# Substitutions in a nanobody against P-Rex1

Target, from phosphatidylinositol 3,4,5-trisphosphate-dependent Rac exchanger 1 protein (P-Rex1): SNAIAEKGEKLYHMMMNKKVNLIKDRRRKLSTVPKCFLGNEFVAWLLEIGEISKTEEGVNLGQALLENGIIHHVSDKHQFKNEQVMYRFRYDDG

Starting nanobody: QVQLQESGGGLVQPGGSLRLSCSASGSGIIVVRMGWYRQALGKQRELVANIGMVLLPDYIDSVKGRFTISRDNAKNMVYLQMNSLKPEDTAVYFCNAQARPEGVLGDAYDYWGQGTQVTVSS

Computed backbone of the complex, before any changes:
Amino acid sequence: SNAIAEKGEKLYHMMMNKKVNLIKDRRRKLSTVPKCFLGNEFVAWLLEIGEISKTEEGVNLGQALLENGIIHHVSDKHQFKNEQVMYRFRYDDG
Amino acid sequence: QVQLQESGGGLVQPGGSLRLSCSASGSGIIVVRMGWYRQALGKQRELVANIGMVLLPDYIDSVKGRFTISRDNAKNMVYLQMNSLKPEDTAVYFCNAQARPEGVLGDAYDYWGQGTQVTVSS
Repeated sequence: SNAIAEKGEKLYHMMMNKKVNLIKDRRRKLSTVPKCFLGNEFVAWLLEIGEISKTEEGVNLGQALLENGIIHHVSDKHQFKNEQVMYRFRYDDG
Repeated sequence: QVQLQESGGGLVQPGGSLRLSCSASGSGIIVVRMGWYRQALGKQRELVANIGMVLLPDYIDSVKGRFTISRDNAKNMVYLQMNSLKPEDTAVYFCNAQARPEGVLGDAYDYWGQGTQVTVSS
């Protein structure tokens, strides 16, 4: 758990870089979901920067972050998917 | 094509230390992750530790606190410092590199060294 929290924090700081452009406010119907990222874009980014070697590893990492409370699903409950599903770091709650 | 060159195995007493080294060579490739696996006699090959280019290393529980993986990205070198060695660490240790062609996004391919024997015995 300590290791996944450290990895999550490092990923968060990398994703806050404007050049990475993964975390942003997104419009859904009549509301704005602040500071969220998409599951599929997260996995693609992890592949691009070389943090994972295979798509499955990205899904597993996302799931571990969810289960350890580092990120949470904006709408649905407890699954990380390599899809256009919104997640948000707990650091950005508030 | 990626070629892996391992070194550093040997015979050591319990409580001793060894340092494994591995280089990955090849042109036109990006080495995404490097790591070490081990295979004890009669057992399946298992992950020991691996490390990507930018984040903290991953270890199996049985080696945490005793083994340290590190990487020199510029040289595509990976190292495994093994301290407080135990008889159950006896195995053939294989270097692994996961690499893909430069400019091609997608899953990387696995490449393996020939292995180096580590024997921990009194």

The target site combines helical residues, including Glu6, Lys7, Lys10, Leu11, Met14, Leu47 and Thr55, with a loop from Gly50 to Lys54. The nanobody's CDR1 meets that loop, CDR2 reaches the stretch from target Glu6 to Met14, and CDR3 lies around target Leu47 and Ser53 to Thr55.

Numbering is sequential along each chain and follows no antibody scheme. All structures and binding effects here are computed, and would need experiments to confirm them. Each variant is built from and compared with the working design, the best one so far.

## Leu56Pro

What does proline do at this CDR2 position?

Prediction: The variant is expected to be a stronger binder, and it becomes the working design. Binder Leu56 rests against target Glu6, while proline touches both Glu6 and Lys7. Its ring also restricts the backbone, which may hold CDR2 in a shape that suits the helix.

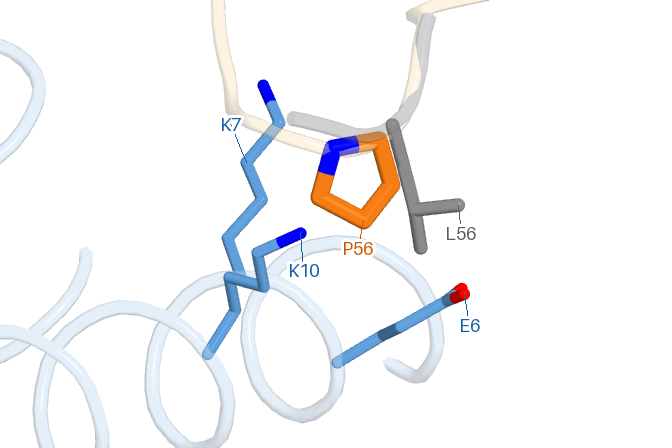
Leu56Pro beside target Glu6, Lys7 and Lys10, with the old side chain gray, the new one orange and target residues blue. Only one of the repeated predictions is pictured each time, with dashes for its possible hydrogen bonds; the text goes by what most predictions agree on, which may be fewer bonds.

## Gly52His + Leu105Met

How does histidine in CDR2 combine with methionine in CDR3?

Prediction: A much weaker binder is expected. Both original residues only graze the target. Binder His52 now hydrogen-bonds to the backbone of target Glu51, and binder Met105 lies against target Leu47 and Glu48. However, binder Arg33 loses its salt bridge and hydrogen bond to target Glu51, pairing with Glu57 instead. That exchange may outweigh the gains, though the two substitutions cannot be separated.

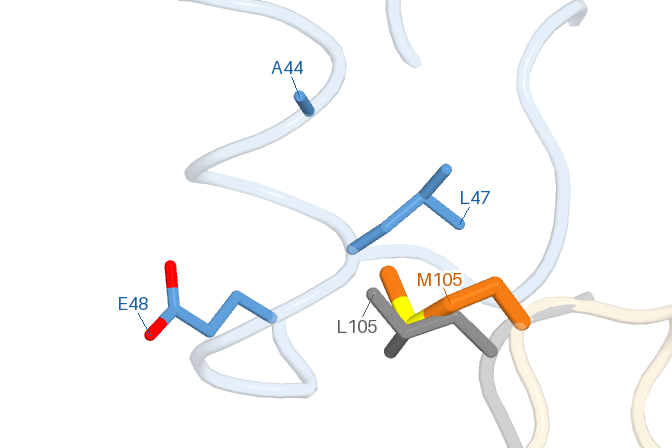
Leu105Met near target Ala44, Leu47 and Glu48.

## Arg33Ser

What follows from putting serine in place of this CDR1 arginine?

Prediction: This variant is expected to bind far more weakly. Binder Arg33 engages both the carboxylate and the backbone of target Glu51. Serine, short and uncharged, does neither and merely brushes target Ser53. Binder Val54 also loses touch with target Glu51, suggesting that the arginine helps seat CDR2.

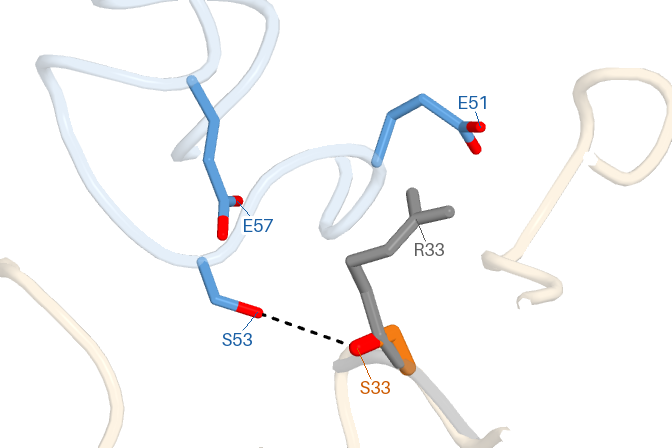
Arg33Ser with target Glu51, Ser53 and Glu57.

## Arg100Asn

How does asparagine compare with arginine in CDR3?

Prediction: Expected binding is about the same, and the working design stays. Binder Arg100 hydrogen-bonds to the backbone of target Leu47, whereas asparagine finds no lasting partner. The bond may be dispensable, but the nanobody also docks differently, which clouds the comparison.

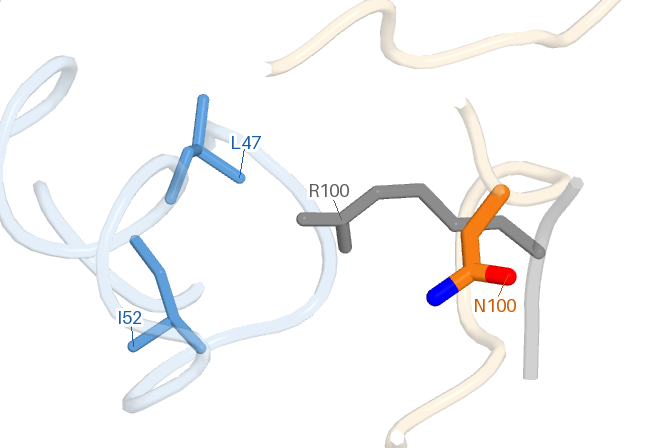
Arg100Asn near target Leu47 and Ile52.

## Leu55Ile + Arg100Gly

What happens with isoleucine in CDR2 and glycine in CDR3?

Prediction: The pair is expected to make a weaker binder. Binder Leu55 nestles among target Lys7, Lys10, Leu11 and Glu51, and its backbone hydrogen-bonds to Glu51. In the variant the nanobody shifts, placing Ile55 against target Trp45 and Glu48, while binder Gly100 has no stable contact. Isoleucine branches closer to the backbone and may fit the original niche poorly, but glycine's flexibility could also matter.

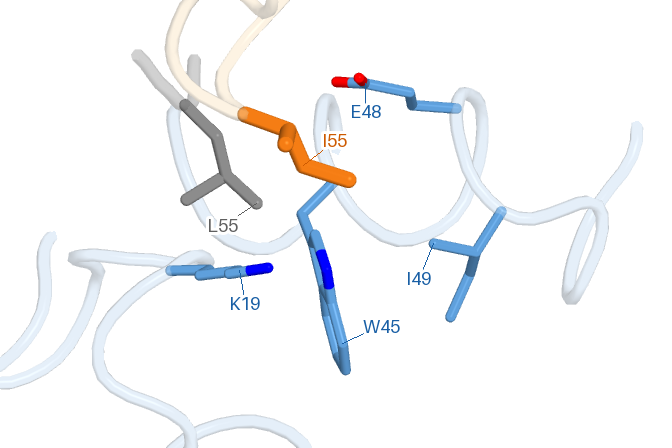
Leu55Ile in an overlay with target Lys19, Trp45, Glu48 and Ile49.

## Leu55Ile + Arg100Trp

And if the same isoleucine comes with tryptophan?

Prediction: Expect a much weaker binder. No reliable bound arrangement emerges, so contacts cannot explain the result. A bulky indole may be hard to accommodate where binder Arg100 reaches the target backbone, but its effect is entangled with the isoleucine's.

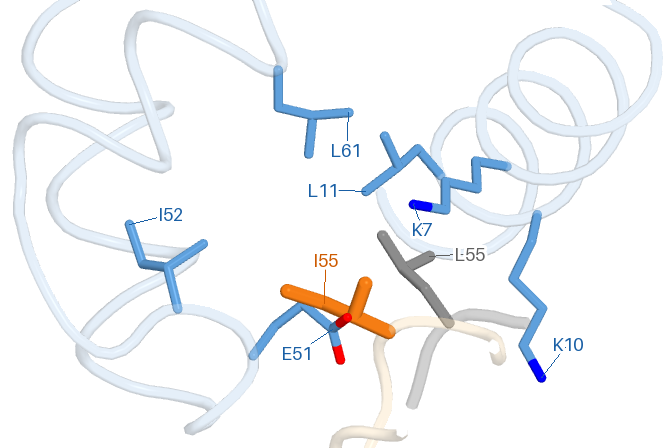
Leu55Ile overlaid on the working design's pose, with target Lys7, Lys10, Leu11 and Glu51.

## Leu55Ile + Arg100Tyr

How does tyrosine fare as the isoleucine's partner?

Prediction: This combination is also expected to be a far weaker binder, and its placement is too uncertain to interpret. Both aromatic partners fare worse than glycine, hinting that rings suit binder position 100 poorly, at least alongside Ile55.

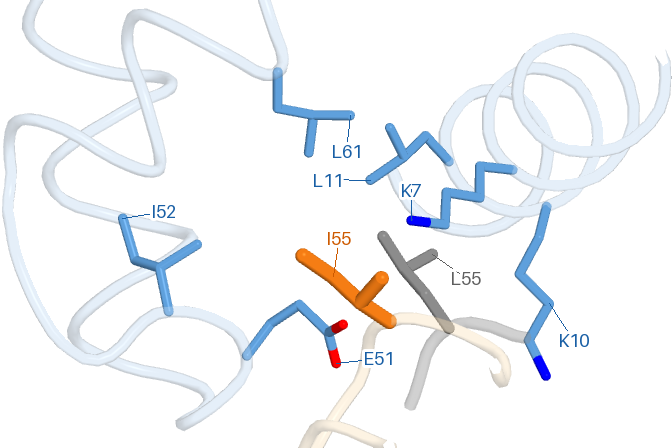
Leu55Ile overlaid on the working design's pose, among target Lys7, Leu11, Ile52 and Leu61.

## Leu55Arg

What does a positive charge do at this CDR2 position?

Prediction: It is expected to give a weaker binder. The nanobody adopts another pose, with its Arg55 against target Trp45 and salt-bridged to Glu48. Leucine's original niche is flanked by target Lys7 and Lys10, whose hydrocarbon stems suit a nonpolar neighbor and whose charges would plausibly repel arginine.

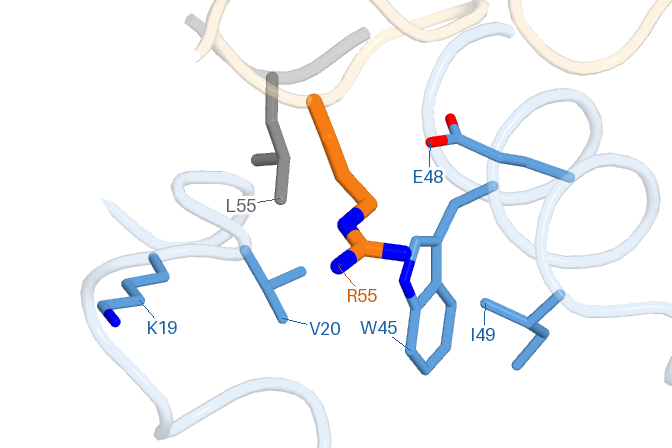
Leu55Arg in an overlay with target Lys19, Val20, Trp45, Glu48 and Ile49.

## Gln98Ala + Asp107Glu

What comes of shortening one CDR3 side chain and lengthening another?

Prediction: A stronger binder is expected, and both substitutions join the working design. Binder Ala98 gives up glutamine's hydrogen bond to target Ser53. Binder Asp107 touches target Lys54, while the longer glutamate spans Ser53 to Thr55 and hydrogen-bonds to Thr55's side chain and backbone.

Nearby, binder Arg33 settles against target Glu51 and Ile52, and binder Ala108 gains a backbone hydrogen bond to target Lys54. The loop appears to fit more snugly, though neither substitution can take the credit alone.

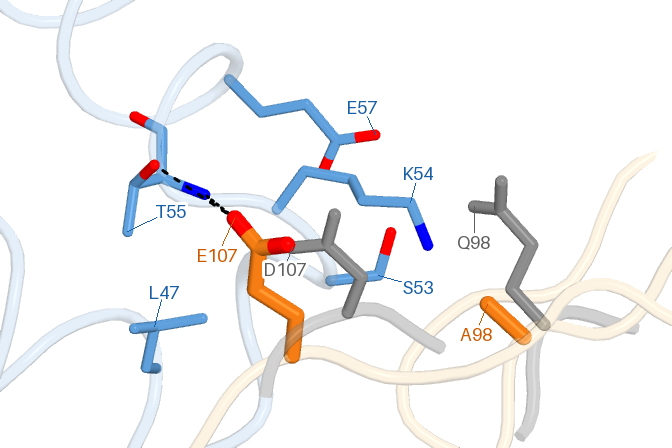
Gln98Ala + Asp107Glu with target Ser53, Lys54, Thr55 and Glu57.

## Gly52Lys

What is the effect of lysine in place of the CDR2 glycine?

Prediction: The variant is expected to be a much weaker binder. Binder Lys52 forms a salt bridge with target Glu51, but sits near the like charge of target Lys7. Binder Arg33 also loses its close fit and backbone hydrogen bond with target Glu51. The new pairing seems to come at the expense of an established one.

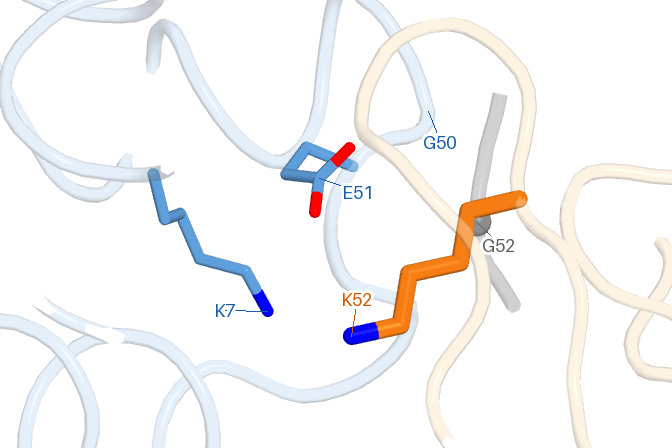
Gly52Lys with target Lys7, Gly50 and Glu51.

## Gly52Ser

How does a small polar side chain behave there?

Prediction: Serine, too, is expected to weaken binding greatly. It touches target Gly50, and the surrounding contacts rearrange: binder Val32 leaves target Ile52 and Ser53, and binder Arg33 loosens against target Glu51 while bonding to Ser53. Binder position 52 may lack room for any side chain, or need a backbone shape that glycine adopts most easily.

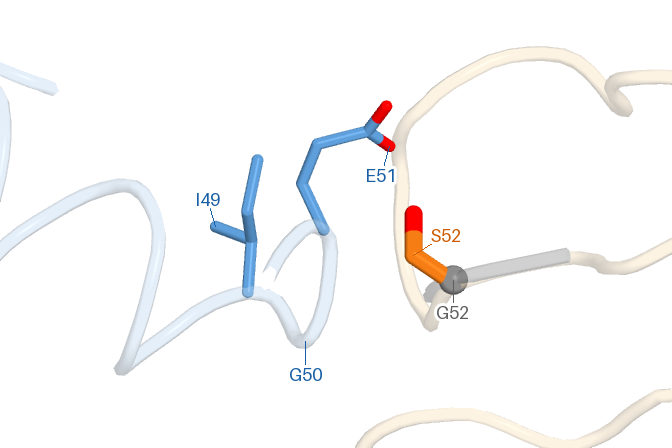
Gly52Ser in an overlay with target Ile49, Gly50 and Glu51.

## Val32Thr

What changes when a methyl group in CDR1 becomes a hydroxyl?

Prediction: This variant is expected to be a stronger binder, and it is carried forward. Binder Val32 touches target Gly50, Ile52 and Ser53, whereas threonine keeps only Gly50. Binder Glu107 also loses contact with target Ser53. The contacts do not explain the gain, although a polar group of similar shape may sit more comfortably beside the target loop.

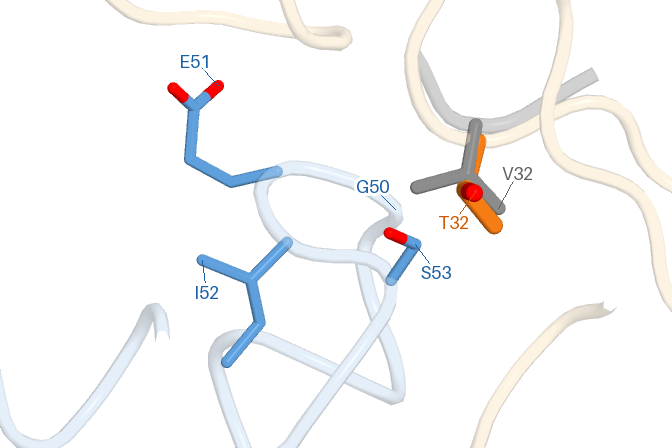
Val32Thr beside target Gly50, Glu51, Ile52 and Ser53.

## Arg33Lys + Leu55Tyr

How do lysine in CDR1 and tyrosine in CDR2 act together?

Prediction: Together they are expected to make a far weaker binder. Binder Lys33 keeps the charge but holds no persistent contact with the target. The nanobody relocates, its Tyr55 meeting target Val20, Trp45, Glu48 and Ile49. Both original grips on target Glu51 are gone, and either substitution could be responsible.

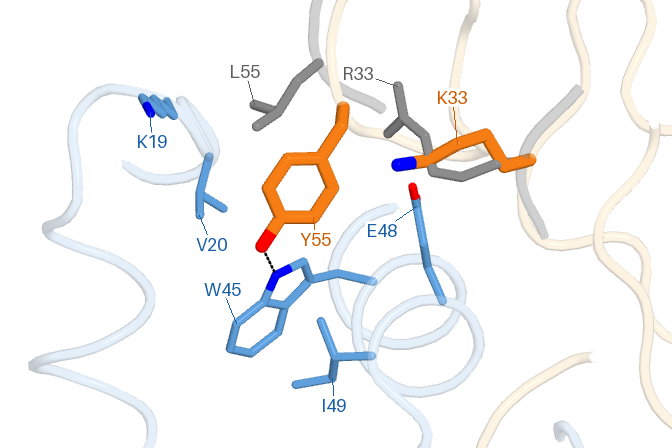
Arg33Lys + Leu55Tyr in an overlay with target Val20, Trp45, Glu48 and Ile49.

## Gly52Phe + Ala98Ile

What do larger hydrophobic residues do in CDR2 and CDR3?

Prediction: The expectation is a much weaker binder. The original glycine and alanine only skim the target loop, and the variant has no dependable docking arrangement to inspect. Crowding at binder position 52 would match the other variants there, but Ile98's share is unknown.

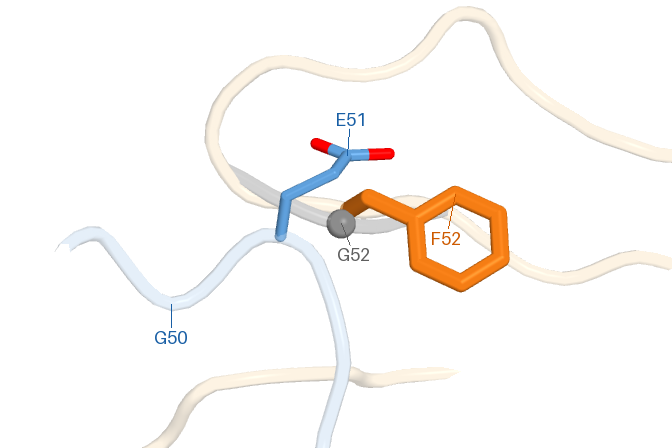
Gly52Phe overlaid on the working design's pose, beside target Gly50 and Glu51.

## Gly52Tyr

What about an aromatic ring at this position on its own?

Prediction: Tyrosine is expected to yield a far weaker binder. It makes only glancing contact with target Lys7 and Glu51, while binder Arg33 loses its salt bridge, hydrogen bond and close fit with target Glu51. Again, a side chain here appears to disturb the neighboring arginine.

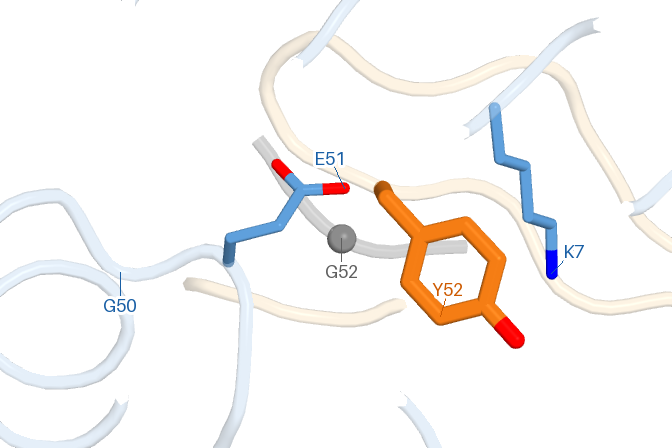
Gly52Tyr with target Lys7, Gly50 and Glu51.

## Val54Tyr

How does tyrosine compare with this CDR2 valine?

Prediction: The variant is expected to be a weaker binder. Binder Val54 touches target Met14 and Glu51, and its backbone hydrogen-bonds to Glu51. With tyrosine the nanobody docks differently, and the new residue bonds to the target backbone from Val20 to Leu22 and lies against Glu41, Ala44 and Trp45. These extensive contacts apparently fail to make up for leaving the original site.

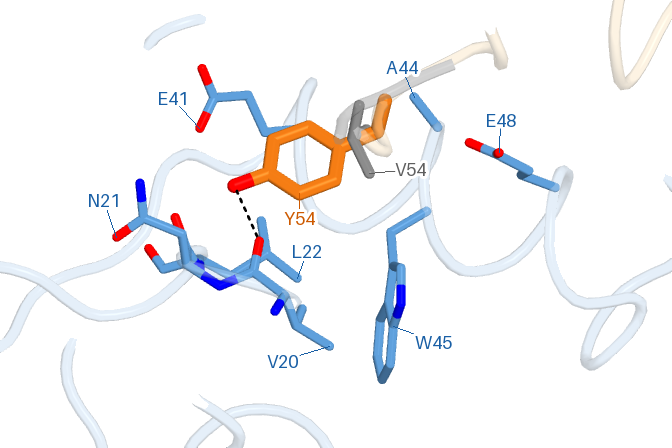
Val54Tyr in an overlay with target Val20, Asn21, Leu22, Glu41, Ala44 and Trp45.

## Arg33His

What does histidine do in place of the CDR1 arginine?

Prediction: A much weaker binder is expected. Binder His33 keeps the hydrogen bond to target Glu51's backbone and adds one to Ser53, but the salt bridge disappears. Binder Met53 also loses its backbone bond to target Gly50. Histidine is shorter and mostly neutral, so hydrogen bonding alone seems insufficient here.

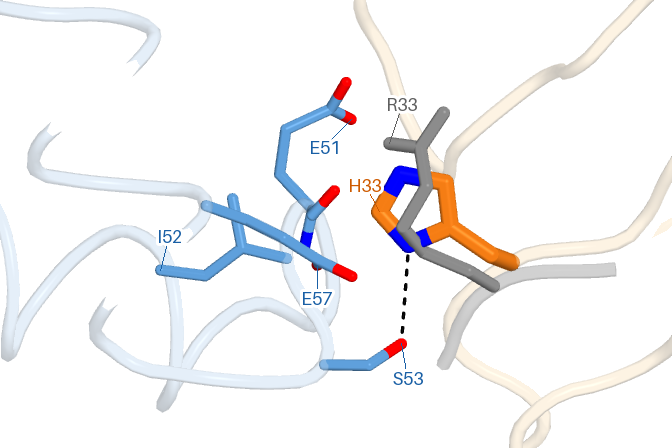
Arg33His with target Glu51, Ile52, Ser53 and Glu57.

## Gly52His + Asp58Gln

What results from pairing histidine with glutamine in CDR2?

Prediction: This pair is expected to be a far weaker binder. Binder His52 again bonds to target Glu51's backbone, and binder Arg33 turns from Glu51 toward target Ser53 and Glu57. Neutral binder Gln58 cannot keep aspartate's salt bridge with target Lys7. Both losses may contribute, but the cost of Asp58Gln is not isolated.

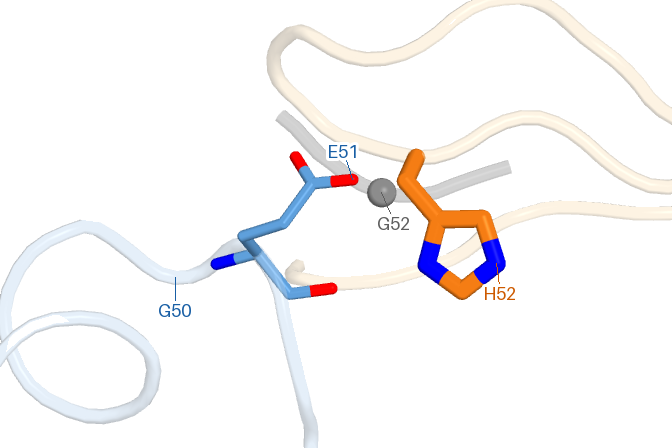
Gly52His beside target Gly50 and Glu51.

## The resulting design

The best design carries Val32Thr + Leu56Pro + Gln98Ala + Asp107Glu. It is expected to be a much stronger binder than the starting nanobody, and its interface is predicted with confidence.

Final sequence: QVQLQESGGGLVQPGGSLRLSCSASGSGIIVTRMGWYRQALGKQRELVANIGMVLPPDYIDSVKGRFTISRDNAKNMVYLQMNSLKPEDTAVYFCNAAARPEGVLGEAYDYWGQGTQVTVSS

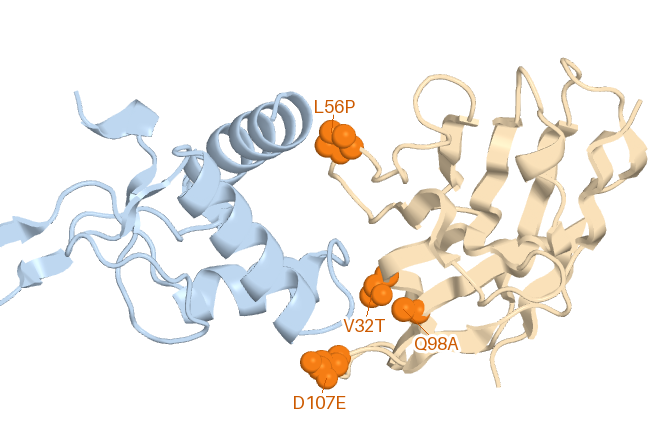
The final complex, with the target pale blue, the binder pale orange and side chains that differ from the start as orange spheres.

## What this target wants from a binder

The predictions favor an interface centered on target Glu51. Binder Arg33 supplies the reach and charge to engage its side chain and backbone, while the binder backbone from Met53 to Leu55 adds hydrogen bonds. Binder position 52 is best left as glycine, since even serine carries a large predicted cost.

Against the target's Glu6 to Met14 helix, they favor modest nonpolar side chains at binder Val54 and Leu55, and proline at 56. Binder Asp58 complements target Lys7, though it is never varied alone. Threonine is preferred to valine at binder position 32.

In CDR3, the favored pairing is a small Ala98 with a longer, acidic Glu107 that reaches target Thr55. Binder Ala108 and Asp110, both untested, hold target Ser53 and Lys54. Binder position 100 accepts asparagine with little predicted change, albeit in another pose.

The predictions argue against replacing binder Arg33 or Gly52, and against bulky or positive residues at binder positions 54 and 55 like those that accompany a shift toward target Trp45 and Glu48. New contacts are not favored here when they cost the hold on target Glu51.